User: The target is the cell division protein ZapA, possibly one domain of it, and the binder is an antibody Fv. Here are the sequences, with the residues of each chain numbered sequentially.
Target: MNQASEPVSVTILDRKYQFACTPEERKNLIEAARDLDERMKEIRESGHLMSLERIALQAALNLTDQVLKMQRRAADREERIDSRIRLLTEQLDNALKE
Starting heavy and light chains: VH: QVQLQESGPGLVKPSETLSLTCTVSGGSTDLNKYLLGWIRQPPGKGLEWIGSILFNGYTQYNPSLKSRVTISVDTSKNQFSLKMNSMTAADTAVYYCARLDLPNTKFVLLTQAVDFEYWGQGTLVTVSS VL: QSALTQPPSVSGAPGQRVAISCTGSSAIFGYGYDVHWYQQLPRTAPKLLIYGNSNRASGVPDRFSGSQSGTSASLVITGLQPEDEADYFCQSYDSDLSGQVFGTGTKVTVL

Structure prediction before any mutation:
């Protein structure tokens, strides 16, 4: 493994951070940092003076809620697919009984 | 249960190279999920961070020492090394290795204060002719 | 010189309160980096005492507390005990140096 393990520099709420990650995760890290920066800036601009800790907590809660909703939607979609497969399987079984 | 032990010569001549090792025992070594730092303390004085090394081999160094310091890891021996060139009397100090266990995460934050949780007992290095 | 400055010494009688300041540049406090505190008993290695500004490390009595403002950090010992006589160091990260920095150290004397 080459030491293309240079730190990744990102900016979040106008502060620079450096992270270590695998080379394969570099693009994912940069994308995540940009998304998080955008979310945290929106929270900061939404109202009263907030500490970095409160902004980060709110962003984390918002992201967790989003993840839980996405998981529910994925589970619902998987159930619909399973139901359609079951129906097609039953239809095929019935046709073969002839 | 994690233990750190510094080892190396206690006496170094001026202009020569210091070579120290830190052996980690009593914990898991299989993921290199540690950040290890080298810190020194001249007798009767304060603490000075020398540098740190992360599981992927990334190192950070104190800018005032960077030109003469190399920190490395030998994962097969569970050992961390400090080499410091061109030693002078001003480098006489107790040298500590210290460690932070890192959380299980893909992204390790480097631009933050490291809370060094485990320390070795230290080894005195005297620079004298 | 260290980027973090502490008073060289503070003292108090048993049972009293002492406070140790840790001040530094905006390269540290303007970024809100965590401040950690270490206790060093005579002829021993430093021991992590407070991490993340205000969290006590395992086994640390609740008479030790830490805090950080936008310009400084503070370690407070209430109910001072003879065994608290030690050197105390703050530590943080300096964005200009891209590295860890320790404070100048404070000797606590119990009278």
């Amino acid at each position: 493994m080459n030491q293309a393990s240079e730190p990744v520099s990102v900016t979040i709420l106008d502060r620079k951070y450096q992270f270590a990650c695998t080379p394969e995760e570099r693009k994912n890290l940069i994308e995540a940092a940009r998304d998080l920066d955008e979310r945290m800036k929106e929270i900061r601009e939404s109202g009263h003076l907030m500490s970095l800790e409160r902004i980060a907590l709110q962003a984390a809660l918002n992201l967790t809620d989003q993840v839980l909703k996405m998981q529910r939607r994925a589970a619902d979609r998987e159930e619909r697919i399973d139901s359609r497969i079951r129906l097609l399987t039953e239809q095929l079984d019935n046709a073969l009984k002839e | 249960q994690v233990q750190l032990q510094e080892s190396g010569p206690g006496l170094v001549k001026p202009s020569e190279t210091l070579s120290l090792t830190c052996t980690v025992s009593g914990g898991s070594t299989d993921l290199n999920k540690y950040l290890l730092g080298w810190i020194r303390q001249p007798p009767g004085k304060g603490l000075e961070w020398i540098g740190s090394i992360l599981f992927n081999g990334y190192t950070q160094y104190n800018p005032s020492l960077k030109s003469r310091v190399t920190i490395s890891v030998d994962t097969s021996k569970n050992q961390f090394s400090l080499k410091m060139n061109s030693m002078t009397a001003a480098d006489t100090a107790v040298y500590y290795c210290a460690r932070l266990d890192l959380p299980n995460t893909k992204f390790v934050l480097l631009t933050q204060a490291v809370d060094f949780e485990y320390w070795g007992q230290g080894t005195l290095v005297t620079v004298s002719s | 010189q260290s980027a973090l400055t502490q008073p060289p010494s503070v003292s108090g009688a048993p049972g009293q309160r002492v406070a140790i300041s840790c001040t530094g540049s905006s390269a540290i406090f303007g970024y809100g980096y965590d401040v950690h505190w270490y206790q060093q008993l005579p002829r021993t290695a430093p021991k992590l005492l407070i991490y993340g500004n205000s969290n006590r490390a395992s086994g640390v009595p609740d008479r030790f507390s830490g805090s950080q403002s936008g310009t400084s950090a503070s370690l407070v010992i209430t109910g001072l005990q003879p065994e608290d006589e030690a050197d105390y160091f703050c530590q943080s990260y300096d964005s200009d140096l891209s590295g860890q920095v320790f404070g100048t150290g404070t000797k606590v004397t119990v009278l």
What is the target, and where does the antibody sit?

Reply: ZapA is a bacterial protein that associates with the division ring formed by FtsZ. The site combines a strand (target S9 and R15 to F19), loops (target S5 to P7 and A20 to T22) and one helical face (target E25, N28, L29). In the starting model, heavy-chain CDR-H3 does most of the work: V108 and L110 pair backbone to backbone with target A20 and Q18, while L109 rests against target Y17 and F19. No measurements stand behind any of this; the structures and the effects of every swap are computed.

User: Take the mutant heavy-chain K106R/light-chain G30P. What do the old residues do?

Reply: Heavy-chain K106, in CDR-H3, forms a salt bridge with target E25. Light-chain G30, in CDR-L1, has no steady contact. The calculation sees practically no difference, so the parent sequence stays. R106 keeps the salt bridge, and the backbone of P30 hydrogen-bonds to target R15. Lysine and arginine carry the same positive charge, which probably explains the similarity at 106.

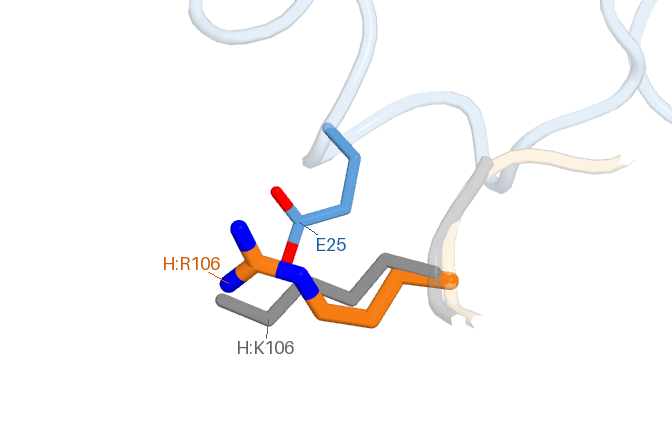
Heavy-chain K106R near target E25, with the old side chain in gray, the new one in orange and the target in blue. Throughout, dashed lines are the polar contacts of just the one model drawn; some don't hold up in repeat predictions, and the text doesn't count them.

User: Next is heavy-chain N56L with light-chain G32D/S95F/Q100N.

Reply: Heavy-chain N56, in CDR-H2, only grazes target Q3, A20 and C21, and light-chain G32 has a slight contact with target R15. Light-chain S95 and Q100, both in CDR-L3, touch nothing steadily. The predicted effect is positive, and this mutant becomes the parent sequence. L56 now rests against target T22, D32 forms a salt bridge with target R15, and F95 lightly meets target K16; N100 stays free. Heavy-chain Y58 also gains contact with target A20 and a side-chain hydrogen bond to the backbone of C21. Opposite charges plausibly help at 32, but the swaps are not separated.

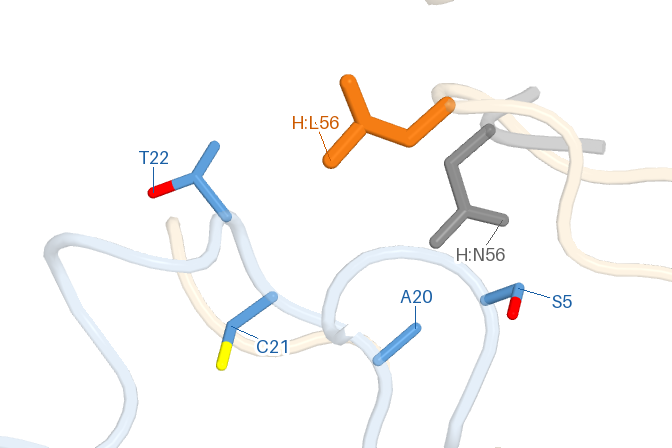
Heavy-chain N56L near target S5, A20, C21 and T22.

User: What about heavy-chain Y58I/T111F?

Reply: In CDR-H2, Y58 lies against target S5, E6, P7 and A20 and hydrogen-bonds to the backbone of C21. In CDR-H3, T111 contacts target Y17 and Q18, with its side chain hydrogen-bonding to the backbone of Q18. This pair is predicted to impair binding, so the parent sequence stays. I58 keeps only target S5 and A20, and F111 only Q18. Both new side chains lack a hydroxyl, so the lost hydrogen bonds may contribute, along with the reduced contact.

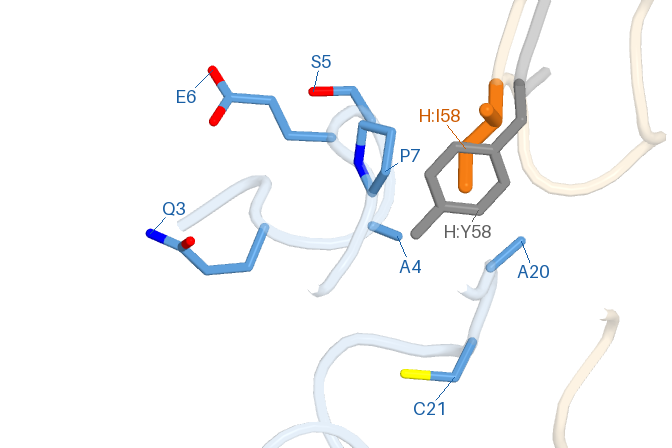
Heavy-chain Y58I near target Q3, A4, S5, E6, P7, A20 and C21.

User: And heavy-chain F107L with light-chain Y31L?

Reply: Heavy-chain F107, in CDR-H3, sits against target C21 and L29. Light-chain Y31, in CDR-L1, uses its backbone to hydrogen-bond to target R15. Predicted affinity is lower, and the parent sequence is kept. The model cannot place either leucine reliably, so new contacts cannot be read. Losing two aromatic rings is a possible reason, though their shares are unknown.

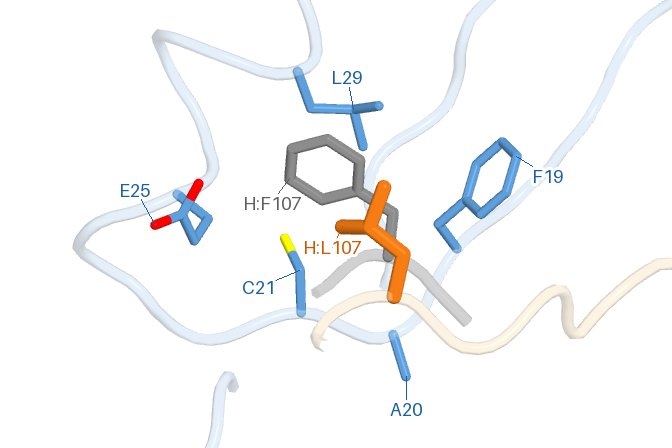
Heavy-chain F107L near target F19, A20, C21, E25 and L29.

User: Now heavy-chain L54F/Y58D. Both positions are in CDR-H2?

Reply: Yes. L54 has only a slight contact with target A20, whereas Y58 has the broad contact and hydrogen bond already described. The mutant is strongly disfavored by the calculation, and the parent sequence remains. Neither new side chain has a dependable position. An acid at 58 offers little nonpolar surface and would probably be unwelcome near the like-charged target E6.

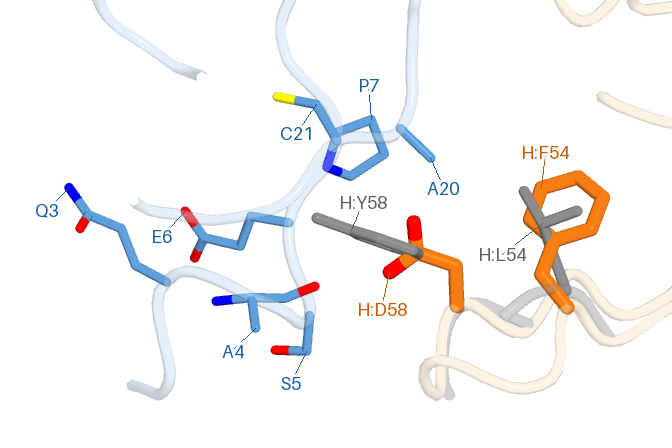
Heavy-chain Y58D and L54F, laid onto the earlier design's pose, near target Q3, A4, S5, E6, P7, A20 and C21.

User: Suppose heavy-chain Y58E comes with K106R/V108W/L109V.

Reply: Here Y58 holds the loop contacts, K106 the salt bridge with target E25, V108 the backbone pairing with target A20, and L109 the contact with target Y17 and F19. The combination is expected to reduce affinity, so the parent sequence is unchanged. None of the four new residues is placed with confidence. Glutamate raises the same charge concern at 58 as aspartate, but four swaps at once leave the blame undivided.

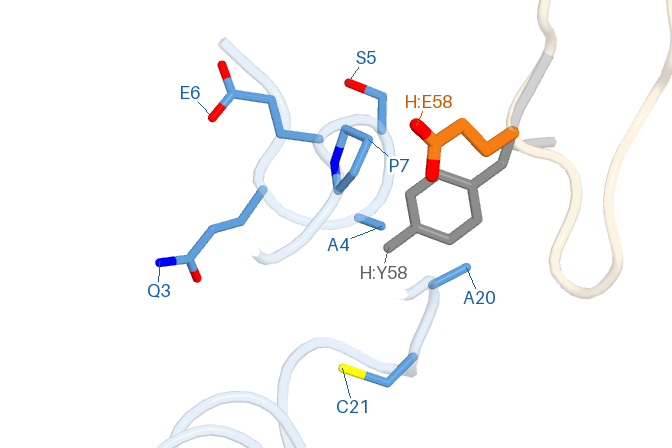
Heavy-chain Y58E, laid onto the earlier design's pose, near target Q3, A4, S5, E6, P7, A20 and C21.

User: What if Y58 becomes phenylalanine, as in heavy-chain L36W/Y58F?

Reply: That removes the hydroxyl that hydrogen-bonds to the backbone of target C21 but keeps the ring. L36, in CDR-H1, has no steady target contact. The mutant is favored by the calculation and becomes the parent sequence. F58 still covers target S5, E6, P7 and A20 and now C21 too; heavy-chain F55 also reaches A20. W36 remains off the target. A nonpolar ring seems to suit this patch, although any share from L36W is not isolated.

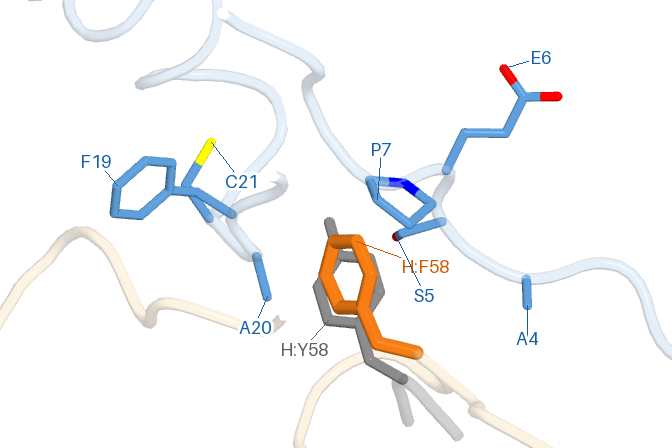
Heavy-chain Y58F near target A4, S5, E6, P7, F19, A20 and C21.

User: Position 107 again: heavy-chain F107L, this time with T111Q.

Reply: In the current parent sequence, F107 rests against target L29, while T111 touches target Y17 and Q18 and hydrogen-bonds to the backbone of Q18. The pair is predicted to weaken binding, and neither swap is carried forward. L107 turns up against target F19 instead of L29. Q111 keeps the hydrogen bond and contact at Q18 but loses Y17. The lost contacts with target L29 and Y17 are a likely cause.

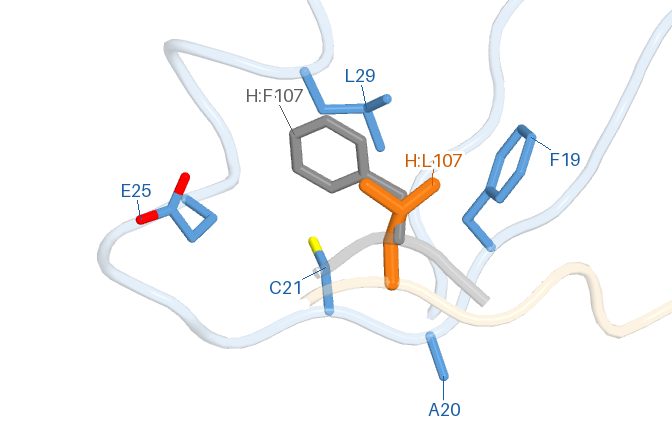
Heavy-chain F107L near target F19, A20, C21, E25 and L29.

User: How about heavy-chain L56I/E117D?

Reply: L56 contacts target T22, and its backbone hydrogen-bonds to target S5. E117, in CDR-H3, makes no steady contact. Predicted affinity is higher, and this mutant is the new parent sequence. Yet I56 merely brushes target N2, D117 touches nothing, and several contacts disappear: heavy-chain F55 with target A20, F58 with C21, and the K106 salt bridge with E25. The contacts do not explain this gain.

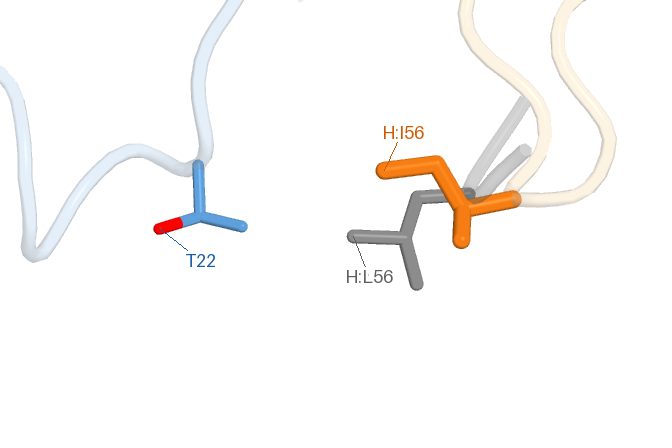
Heavy-chain L56I near target T22, with the old binder laid onto the new pose.

User: Then heavy-chain Q112H with light-chain S54N, neither of which starts with a steady contact?

Reply: Correct; they sit in CDR-H3 and CDR-L2. Together they are expected to enhance affinity, and they enter the parent sequence. H112 now lies against target Y17, while N54 stays clear of the target. Elsewhere, heavy-chain I56 meets target T22, F107 reaches N28, and light-chain Y31 contacts K16. Contact between the histidine and tyrosine rings is a reasonable, unproven explanation.

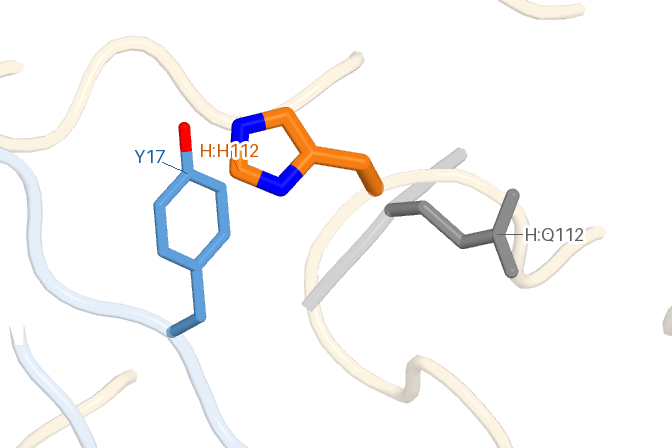
Heavy-chain Q112H near target Y17.

User: Can residues away from the target matter? Consider heavy-chain L100A with light-chain A57P.

Reply: L100 is in CDR-H3 and A57 in CDR-L2, and neither steadily touches ZapA. The predicted effect is negative, so the parent sequence holds. A100 and P57 make no contact either, but heavy-chain I56 loses target T22, H112 loses Y17, and light-chain Y31 loses K16. The K106 salt bridge with target E25 returns, as does a backbone hydrogen bond from Y31 to R15. An indirect effect on loop shape is possible, with either swap responsible.

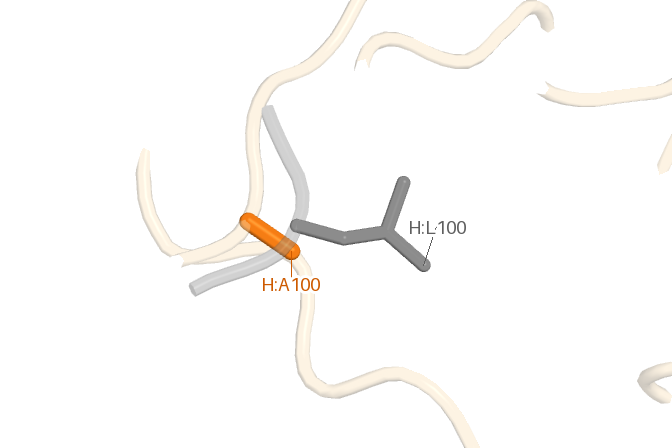
Heavy-chain L100A, with the old binder laid onto the new pose and no target residue close enough to be drawn.

User: Next, heavy-chain F58T/T59H/T111H with light-chain Y93L.

Reply: F58 covers target S5, P7 and A20, T59 grazes S5, and T111 contacts Y17 and Q18. Light-chain Y93, in CDR-L3, touches and hydrogen-bonds to target Q18. The calculation predicts a large loss of affinity, and the parent sequence stays. T58 and H111 retain only slight contacts, L93 has none, and H59 gains target S5. I56, H112 and light-chain Y33 also lose contacts. Small, polar threonine cannot replace the ring at 58, and leucine cannot hydrogen-bond through its side chain at 93; both may matter.

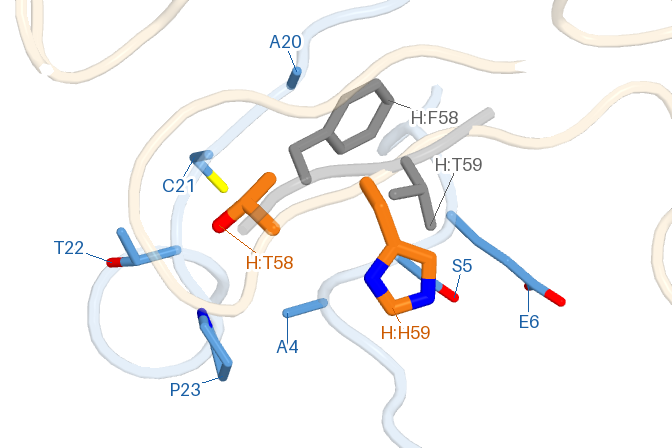
Heavy-chain F58T and T59H near target A4, S5, E6, A20, C21, T22 and P23.

User: Would a polar residue work at 107, as in heavy-chain Q60S/F107Q?

Reply: F107 rests against target N28 and L29, and Q60, in CDR-H2, just reaches P7. The pair is predicted to impair binding severely, so the parent sequence is retained. Q107 keeps target L29 but not N28, S60 has no steady contact, and the whole pose shifts. H112 and light-chain Y31 and Y33 lose their contacts as well. Glutamine's polarity probably suits target L29 poorly, though Q60S could contribute.

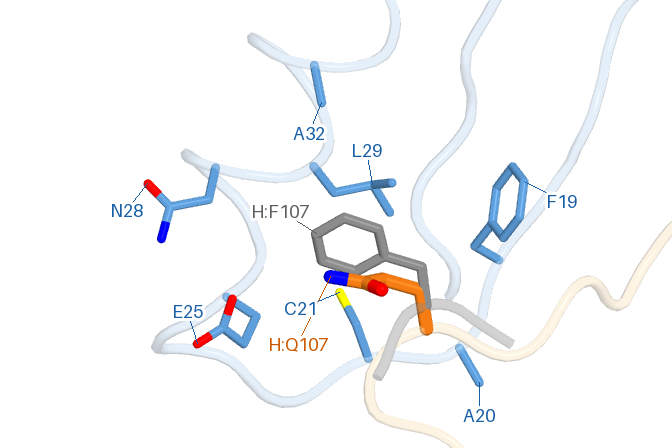
Heavy-chain F107Q near target F19, A20, C21, E25, N28, L29 and A32.

User: And heavy-chain T29I/D115P?

Reply: T29 is in CDR-H1 and D115 in CDR-H3, both without steady target contact. Predicted affinity is essentially unchanged, and the parent sequence stays as it is. I29 and P115 remain off the target. Elsewhere, heavy-chain F58 gains target E6, T59 pairs through its backbone with S5, and Y61 meets A4. Why these extra contacts bring no predicted benefit is unclear.

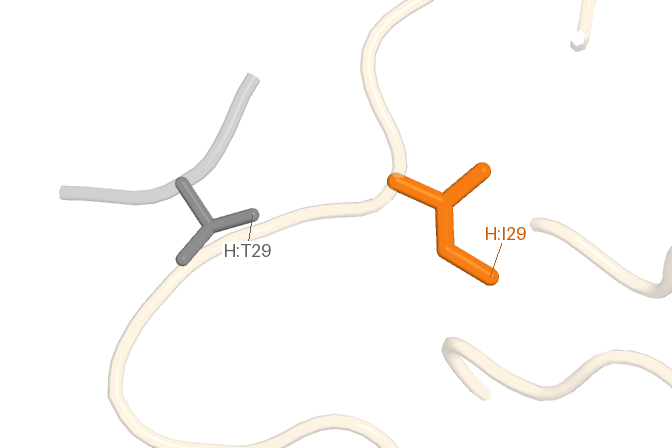
Heavy-chain T29I, with the old binder laid onto the new pose and no target residue close enough to be drawn.

User: Try heavy-chain T111A with light-chain Y93I.

Reply: These positions meet on target Q18: T111 touches it and Y17, while Y93 contacts it and adds a hydrogen bond. The mutant is heavily disfavored by the calculation, leaving the parent sequence in place. A111 only skims target Q18, and I93 has no steady contact. Heavy-chain I56 and H112 and light-chain F95 also lose contacts. Losing side-chain size at 111 and a polar aromatic at 93 fits the result, but the two are not separated.

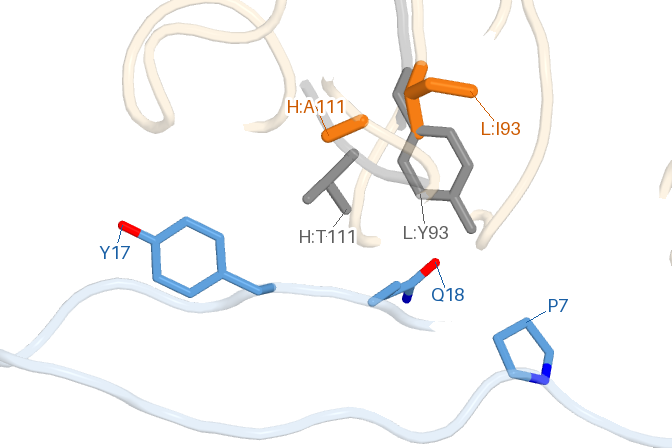
Heavy-chain T111A and light-chain Y93I near target P7, Y17 and Q18.

User: What does heavy-chain F58S/H112Y do?

Reply: F58 lies on target S5, P7 and A20, and H112 on Y17. A large drop in affinity is predicted, and the parent sequence is kept. S58 makes only faint contact with target S5 and C21, while Y112 has no steady contact. Light-chain Y33 loses its hydrogen bond to the backbone of target K16, and F95 loses S9. Serine is probably too small and polar for the patch under 58; the effect of H112Y alone is unknown.

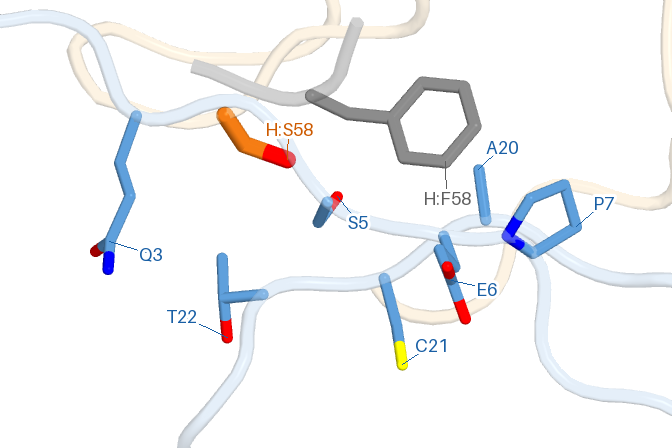
Heavy-chain F58S near target Q3, S5, E6, P7, A20, C21 and T22.

User: Finally, heavy-chain G57N/V108I/L109F with light-chain S98I?

Reply: G57 slightly touches target S5, V108 pairs backbone to backbone with A20, L109 sits against Y17 and F19, and light-chain S98 hydrogen-bonds to Q18. Together the swaps are predicted to reduce affinity sharply, so the parent sequence stands. I108 keeps the pairing and adds side-chain contact with target A20, and F109 keeps both its partners. N57 and I98 have no steady contact, and I56, H112 and light-chain Y31 lose theirs. Isoleucine cannot make the side-chain hydrogen bond serine can, one likely factor among four swaps.

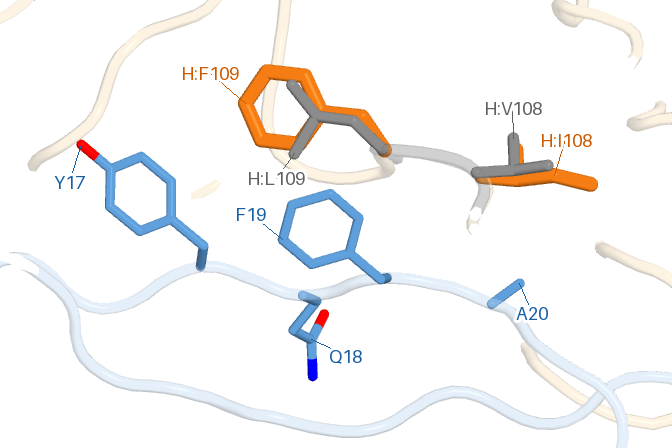
Heavy-chain L109F and V108I near target Y17, Q18, F19 and A20.

User: Which design is the overall best?

Reply: It is the parent sequence set by heavy-chain Q112H/light-chain S54N, predicted to bind far better than the start. Relative to that start it carries heavy-chain L36W, N56I, Y58F, Q112H and E117D, and light-chain G32D, S54N, S95F and Q100N. Confidence in its modelled interface is moderate.
Final heavy and light chains: VH: QVQLQESGPGLVKPSETLSLTCTVSGGSTDLNKYLWGWIRQPPGKGLEWIGSILFIGFTQYNPSLKSRVTISVDTSKNQFSLKMNSMTAADTAVYYCARLDLPNTKFVLLTHAVDFDYWGQGTLVTVSS VL: QSALTQPPSVSGAPGQRVAISCTGSSAIFGYDYDVHWYQQLPRTAPKLLIYGNNNRASGVPDRFSGSQSGTSASLVITGLQPEDEADYFCQSYDFDLSGNVFGTGTKVTVL

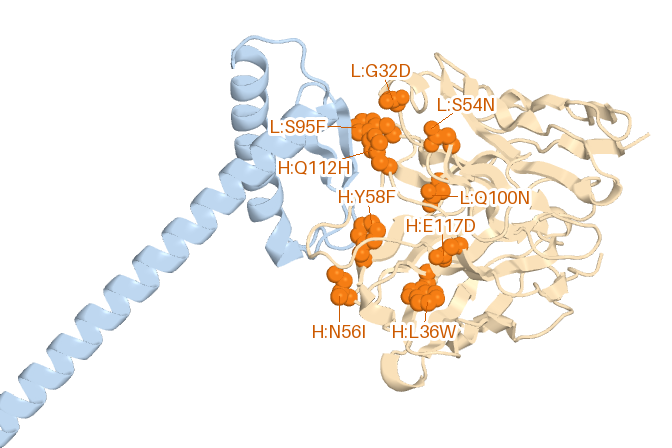
The whole final complex, with the target in pale blue, the binder in pale orange and the side chains that differ from the start as orange spheres.

User: So what does this target want from a binder?

Reply: The predictions favor a nonpolar aromatic at heavy-chain 58, over target S5, P7 and A20. Phenylalanine does best there; isoleucine, aspartate, glutamate, threonine and serine all appear in weaker mutants, always with other swaps. They also favor phenylalanine at heavy-chain 107, against target N28 and L29, since leucine twice and glutamine once accompany losses.

Along the target strand, keep heavy-chain V108, L109 and L110, whose backbone pairing and nonpolar contacts span target Q18 to A20 and Y17. Threonine at 111 is the safest choice: phenylalanine, glutamine, histidine and alanine all come with losses. Histidine at 112 looks useful beside target Y17, and a branched nonpolar residue at 56 suits T22, though neither is tested alone.

On the light chain, the predictions favor an acid at 32 for target R15, an aromatic at 95 near S9, K16 and Q18, and hydrogen-bonding tyrosine and serine at 93 and 98 for Q18. Avoid purely aliphatic replacements at 93 and 98. The salt bridge from heavy-chain K106 to target E25 seems optional, as it is absent from the best model. Finally, treat residues away from the target with care, because swaps there can coincide with lost contacts elsewhere.